User: Which surface of the DUF4878 domain-containing protein from Chryseobacterium does this nanobody cover?

Target: MIKKLAYNTFLILIVLSFFSCSKKENKFDNPIFSFFHELNDKNVDSFMKSYYSEKPDYVLSQYRIVLNQLKNSDITITDYNHYEGEKINIDGDTKNIFIISHDQEIITSVKVEDKKVKYLLSINKGKELIGWL

Starting nanobody: QVQLVESGGGLVQAGGSLRLSCAASGSISNIYVMGWYRQAPGKERELVAAIDFLDITKYADSVKGRFTISRDNAKNTVYLQMNSLKPEDTAVYYCNFESRSTIRKGDKVDDYWGKGTPVTVSS

In silico complex, binder last:
């Protein structure tokens, strides 16, 4: 009993210590991680100019509001299909759509295409999504 | 109090196959990476395979083409299909879930680990 408990505790501590000391952040080529890292490293205007250079100005004006809320925030990323709260209904393929929230309040949804966060939650009427920007 | 539970380990002959599974006993929010690590006697723990929430995968060079990681989004479950097993694959296999509240570079993750499932590949 005591030896088994000490062994399990020792193994857990060794694993956590080894992982913390030797484990680098997994460097997936994950576009959502890259998006937030770049957003947090730049001011929002510089970020929009580089990351969303092909978007028209009316889209960028809407994105600016959302990006200011996202920058340097503690956020939760939830697969759209796993989100159990009230959410915007989306017709069609919901793969690679993620809900971004802070303190259980939705900030936006994102859609990943072409290895980038191509769309933010865009055209709404209240909480109803009527299109993507 | 959430525990990860591995299954599917055991004894198998070289050239054989095993499928490992790992699921959480309760709810874990914000799981961004699921992975498998292994540790053979006298060796350091090494990454075997990992998969993120976009299904982007990474593999150790020693297992590429033989092992396949996958996950079930609905069940917070990760799998490792191990084919063409070799004696050098003998190890205790651990699953790992990483969660976090922010995506900033260098931010700490909250790690969840299983107790491990032994895999022995006989020659």
């Amino acid at each position: 009993m005591i030896k088994k408990l000490a062994y399990n505790t020792f193994l857990i501590l060794i694993v956590l210590s080894f992982f913390s000391c030797s484990k680098k952040e997994n460097k997936f080529d994950n576009p959502i991680f890259s998006f937030f890292h770049e957003l947090n490293d730049k001011n929002v205007d510089s970020f929009m100019k580089s990351y969303y250079s092909e978007k028209p100005d009316y889209v960028l004006s809407q994105y600016r509001i959302v990006l200011n809320q996202l920058k340097n925030s503690d956020i939760t990323i939830t697969d759209y299909n796993h989100y159990e709260g009230e959410k915007i209904n989306i017709d069609g393929d919901t793969k690679n759509i993620f809900i971004i929230s802070h303190d259980q309040e939705i900030i936006t949804s994102v859609k990943v295409e072409d290895k980038k966060v191509k769309y933010l939650l865009s055209i709404n009427k209240g909480k109803e999504l009527i299109g993507w920007l | 109090q959430v525990q990860l539970v591995e299954s599917g380990g055991g004894l198998v002959q070289a050239g054989g196959s095993l499928r490992l599974s790992c699921a959480a006993s309760g709810s874990i929010s914000n799981i961004y990476v699921m992975g498998w690590y292994r540790q053979a006697p006298g060796k350091e723990r090494e990454l075997v395979a990992a998969i993120d929430f976009l299904d982007i995968t990474k593999y150790a060079d020693s297992v590429k083409g033989r092992f396949t990681i996958s996950r079930d989004n609905a069940k917070n479950t990760v799998y490792l299909q191990m084919n063409s097993l070799k004696p050098e694959d003998t190890a205790v296999y651990y699953c790992n879930f990483e969660s976090r509240s922010t995506i900033r570079k260098g931010d700490k993750v909250d790690d969840y680990w299983g107790k491990g499932t032994p895999v022995t590949v006989s020659s």

Advisor: It covers the target's loop around F28, the helix carrying F33 and F36, and the strand around I77. Numbering runs sequentially along each chain, not by an antibody scheme. All structures and outcomes here are computed, not measured.

User: What does the binder mutant I51L/E98D do? I51 in CDR2 grazes the target's F28, and E98 in CDR3 its K23 and N26.

Advisor: Predicted affinity is far lower. No reliable pose emerges, so contacts cannot explain why.

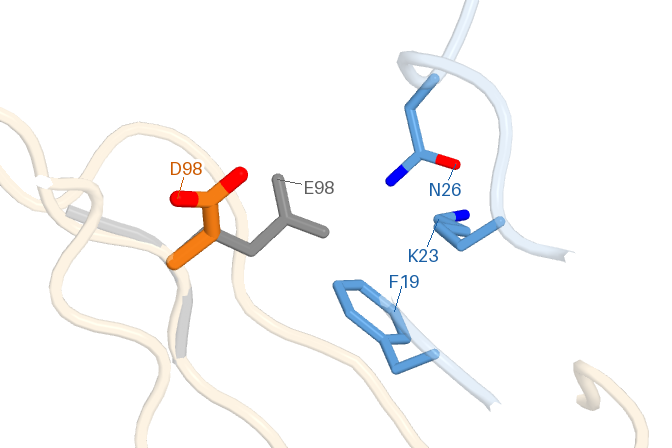
E98D overlaid on the earlier pose near target K23 and N26, with the old side chain gray, the new orange and target residues blue. Here and below, any dashes link polar atoms that lie close in one sampled model; the text goes by what most predictions agree on, which may be fewer bonds.

User: And G106I/D111Y? Neither CDR3 residue steadily touches the target.

Advisor: It scores below the incumbent, still the starting design. I106 brushes the target's E25, Y111 finds no steady partner, and the pose shifts, costing framework N73 its packing on target H82. The added bulk may disturb the loop.

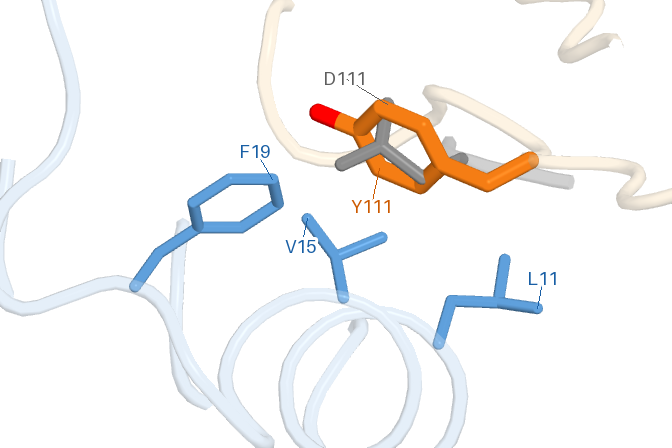
D111Y with target L11, V15 and F19.

User: R100P/I103L? In CDR3, R100 forms a salt bridge with the target's E25. I103 packs on its F33, F36 and I77, with a backbone hydrogen bond to H37.

Advisor: The pair is predicted to weaken binding. The pose shifts, P100 loses the salt bridge, and L103 keeps only target F33 and F36. Either loss could matter.

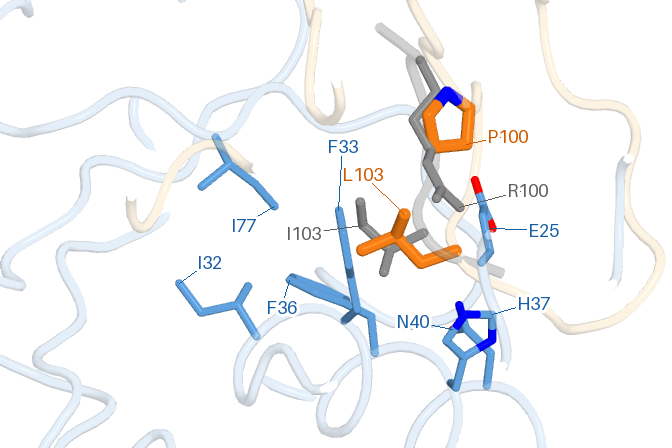
R100P/I103L with target E25, F33, F36 and I77.

User: V33A/K58I? V33 in CDR1 and K58 in CDR2 both rest on the target's F28, and K58 hydrogen-bonds to its K27 backbone.

Advisor: This mutant scores above the start and becomes the incumbent. A33 still touches target F28, while I58 lies against K27 and F28. A nonpolar neighbor may suit that aromatic ring better than lysine, though neither substitution is tested alone.

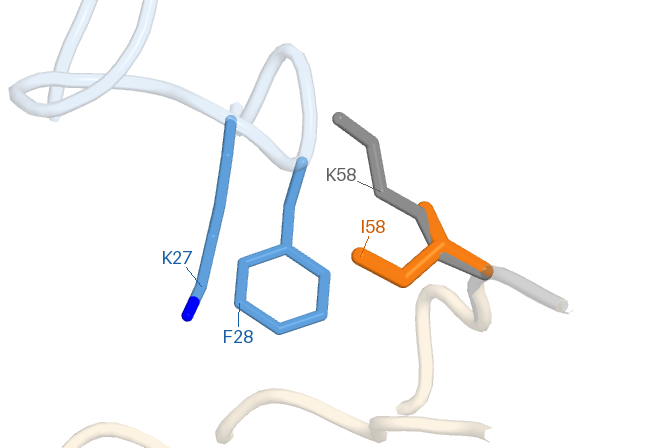
K58I by target K27 and F28, with the old binder overlaid on the new pose.

User: F53N/T102S? F53 in CDR2 contacts the target's N30, I32, F33 and F98, and T102 in CDR3 its D74.

Advisor: Predicted affinity is much higher, and both substitutions carry forward. N53 hydrogen-bonds to target N30 and retains F98, S102 settles against target I75, and the binder's L54 gains target N96. Smaller polar residues may let the loops seat better, but the credit cannot be divided.

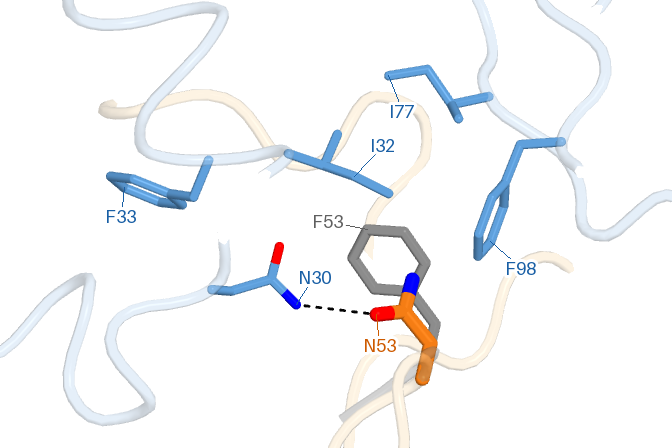
F53N with target N30, I32, F33 and F98.

User: S99G/G106N, in CDR3? S99 has no steady contact, and G106 skims the target's E25.

Advisor: It scores below the new incumbent. Neither replacement steadily touches the target, so any cost may lie in loop shape.

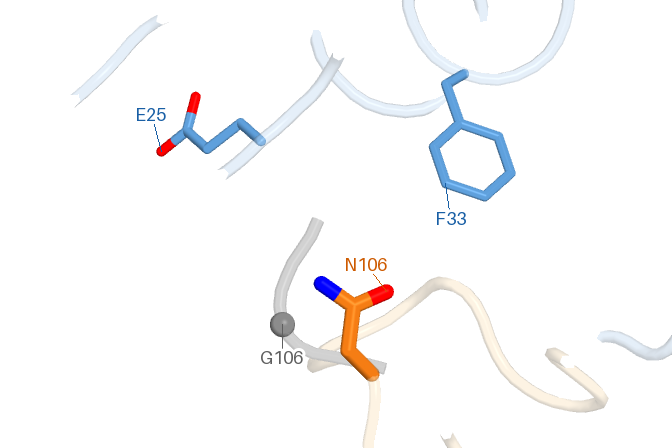
G106N with target E25 and F33.

User: S101P/G106N? S101 in CDR3 makes a backbone-to-backbone hydrogen bond with the target's I77, and G106 again skims E25.

Advisor: This is predicted to weaken binding. P101 bonds through its backbone to target T76 instead, and N106 has no steady partner. Proline lacks a backbone NH, which may spoil the original pairing.

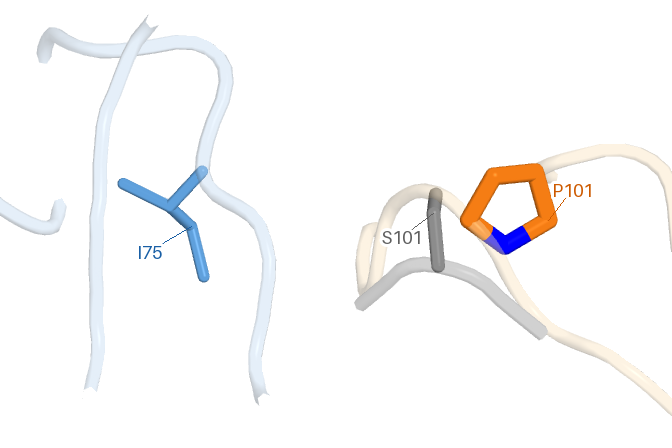
S101P beside target I75.

User: What about S101P alone, at that same link to target I77?

Advisor: Predicted affinity is lower. P101 only grazes the target's I75, T76 and I77, and the binder's R104 loses target F36 and I75. Proline is enough to do harm, probably by reshaping the loop.

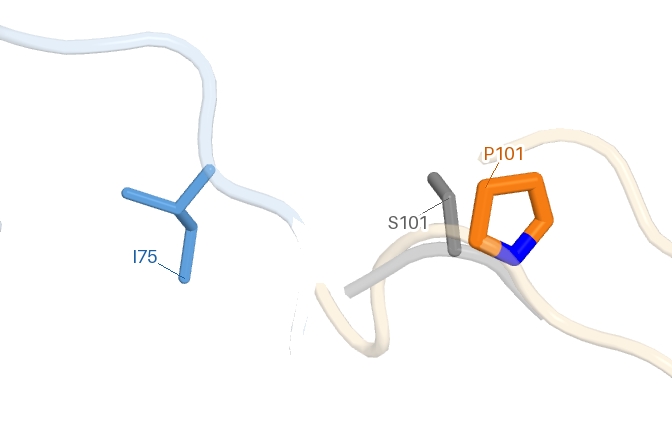
The single substitution S101P beside target I75.

User: S101N/G106S, changing the residues by target I77 and E25 differently?

Advisor: The mutant scores below the incumbent. N101's backbone bonds to target T76 in place of I77, S106 lacks steady contact, and R104 loses its packing. Asparagine has a backbone NH, so serine's small size may matter too, although G106S clouds the comparison.

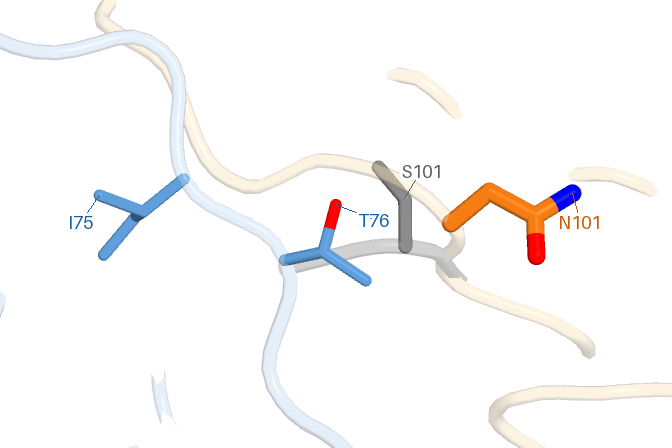
S101N with target I75 and T76.

User: I56L/R104K? I56 in CDR2 sits on the target's F28, and R104 in CDR3 on its F36 and I75.

Advisor: These are predicted to weaken binding. L56 keeps target F28, while K104 holds F36 but loses I75. That loss or leucine's different branching could be responsible.

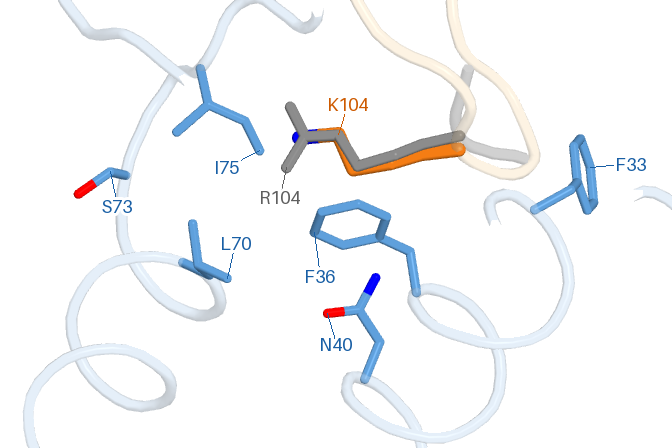
R104K with target F36 and I75.

User: N53G/K105Y? N53 hydrogen-bonds to the target's N30 and touches F98, while K105 in CDR3 brushes its E25, F33 and H37.

Advisor: It scores far below the incumbent. G53 loses the hydrogen bond and most packing. Y105 lies against target E25 and H37, but the binder's S101 and S102 lose their hold on target I77 and I75. Both loops may be seated less well.

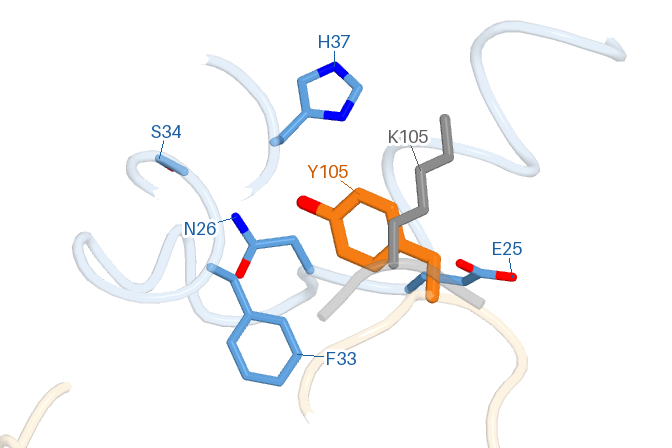
K105Y with target E25, F33 and H37.

User: L54Q/R104K? L54 in CDR2 nestles among the target's P31, I32, N96, F98 and V112, and R104 touches its F36 and I75.

Advisor: Predicted affinity is much lower, with no dependable pose. R104K cost less alongside I56L, which casts suspicion on placing polar glutamine in a mostly hydrophobic pocket.

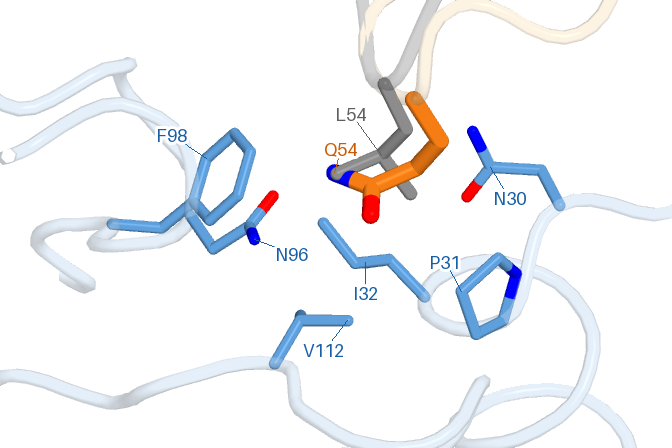
L54Q with target P31, I32, F98 and V112.

User: R100P by itself? R100 now only grazes the target's E25 and F33.

Advisor: It is predicted to weaken binding. P100 makes no steady contact, the pose shifts, and S101 and S102 lose target I77 and I75, despite new salt bridges elsewhere. Proline probably constrains CDR3 unfavorably.

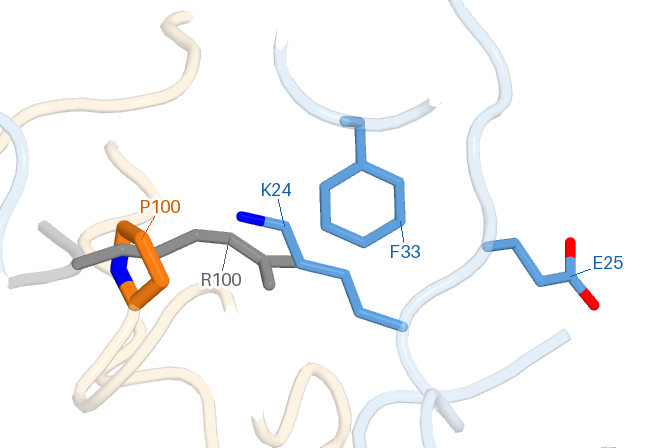
R100P with target K24, E25 and F33.

User: And G106N alone, where glycine skims the target's E25?

Advisor: It scores below the incumbent. N106 finds no steady partner, and R104 comes off target F36. Every replacement here has been in a losing mutant, suggesting the loop needs glycine's flexibility.

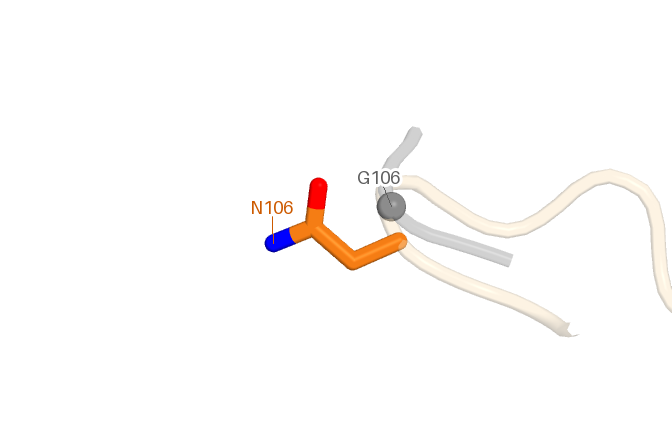
G106N with the old binder overlaid on the new pose and no target residue close enough to draw.

User: R104G? The arginine lies against the target's F36 and I75.

Advisor: Predicted affinity is higher, making this the incumbent. G104's backbone hydrogen-bonds to target N40, and the binder's S27 and N76 bond to target E84 and H82. The S101 link to target I77 goes, so it is not indispensable. Removing a long side chain, which lysine would not do, may let CDR3 resettle.

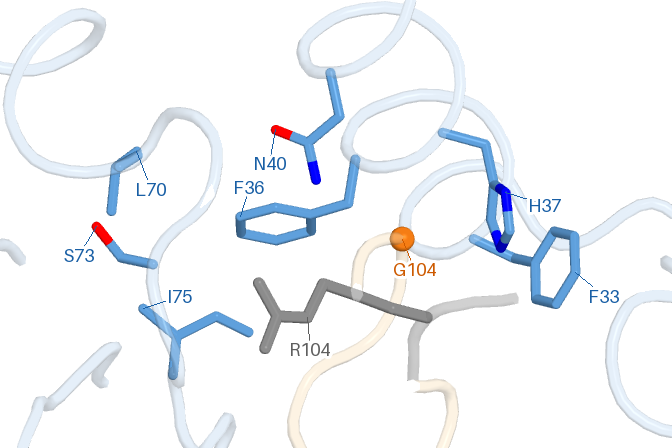
R104G with target F36, N40 and I75.

User: D52L/I103L? D52 in CDR2 touches the target's F28 and hydrogen-bonds to its N30, while I103 packs on its F33, F36 and I77.

Advisor: The pair is predicted to weaken binding sharply, and no trustworthy pose remains. Leucine cannot make aspartate's side-chain hydrogen bond, but I103L may share the blame.

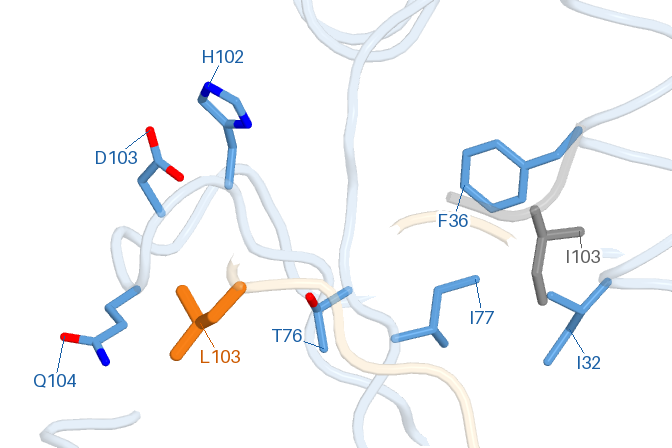
I103L overlaid on the earlier pose near target I32, F36 and I77.

User: S102T/K105R? S102 now hydrogen-bonds to the target's D74 and I75 backbone. K105 lies along its N72, S73 and D74, bonding to N72's backbone and forming a salt bridge with D74.

Advisor: This scores far below the incumbent. T102 touches target D74 and I75 without those hydrogen bonds, and R105 keeps only packing on N72. Both substitutions are conservative, so this polar network seems to depend on exact geometry.

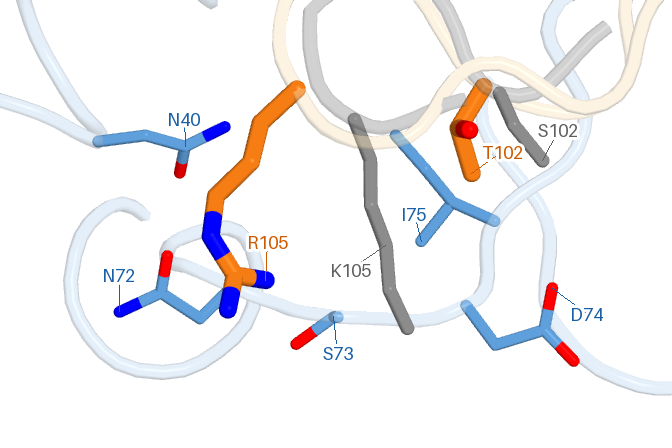
S102T/K105R with target N72, S73, D74 and I75.

User: N30Y? The binder's N30, in CDR1, rests on the target's T76.

Advisor: Predicted affinity is lower. Y30 also rests on target T76, so the contacts leave the drop unexplained.

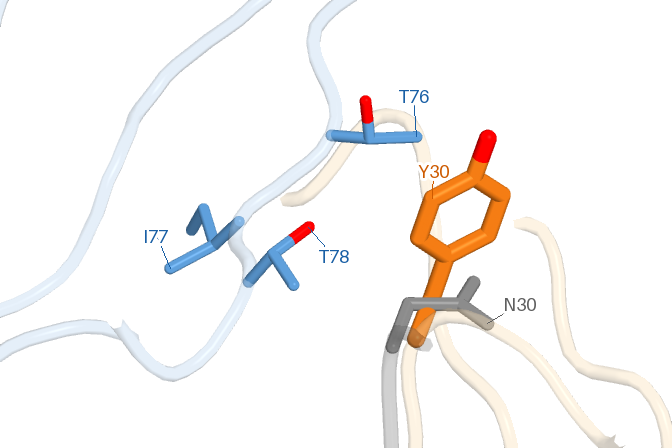
N30Y with target T76, I77 and T78.

User: Which design is best overall?

Advisor: V33A/F53N/K58I/T102S/R104G, which scores far above the start and has a confidently predicted interface.

Final nanobody: QVQLVESGGGLVQAGGSLRLSCAASGSISNIYAMGWYRQAPGKERELVAAIDNLDITIYADSVKGRFTISRDNAKNTVYLQMNSLKPEDTAVYYCNFESRSSIGKGDKVDDYWGKGTPVTVSS

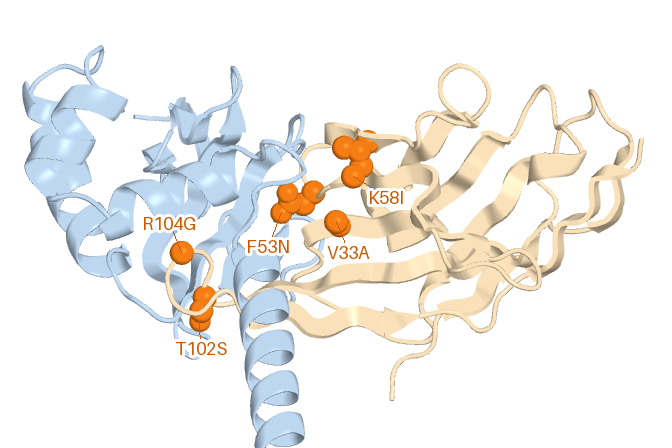
The final complex, with the target pale blue, the binder pale orange and changed side chains as orange spheres.

User: What does this target want from a binder?

Advisor: The predictions favor nonpolar A33, I56 and I58 around the target's F28, leucine at binder position 54 in the pocket by target I32 and F98, and isoleucine at 103 against target F33, F36 and I77. They favor compact polar D52 and N53 bonding to target N30, with S102 and K105 gripping the target's loop from N72 to I75. Most of these preferences are inferred from paired substitutions.

Single substitutions support glycine at binder positions 104 and 106, and argue against proline at 100 or 101 and tyrosine at 30. The predictions also caution against a polar residue at 54, and against assuming that similar side chains are interchangeable.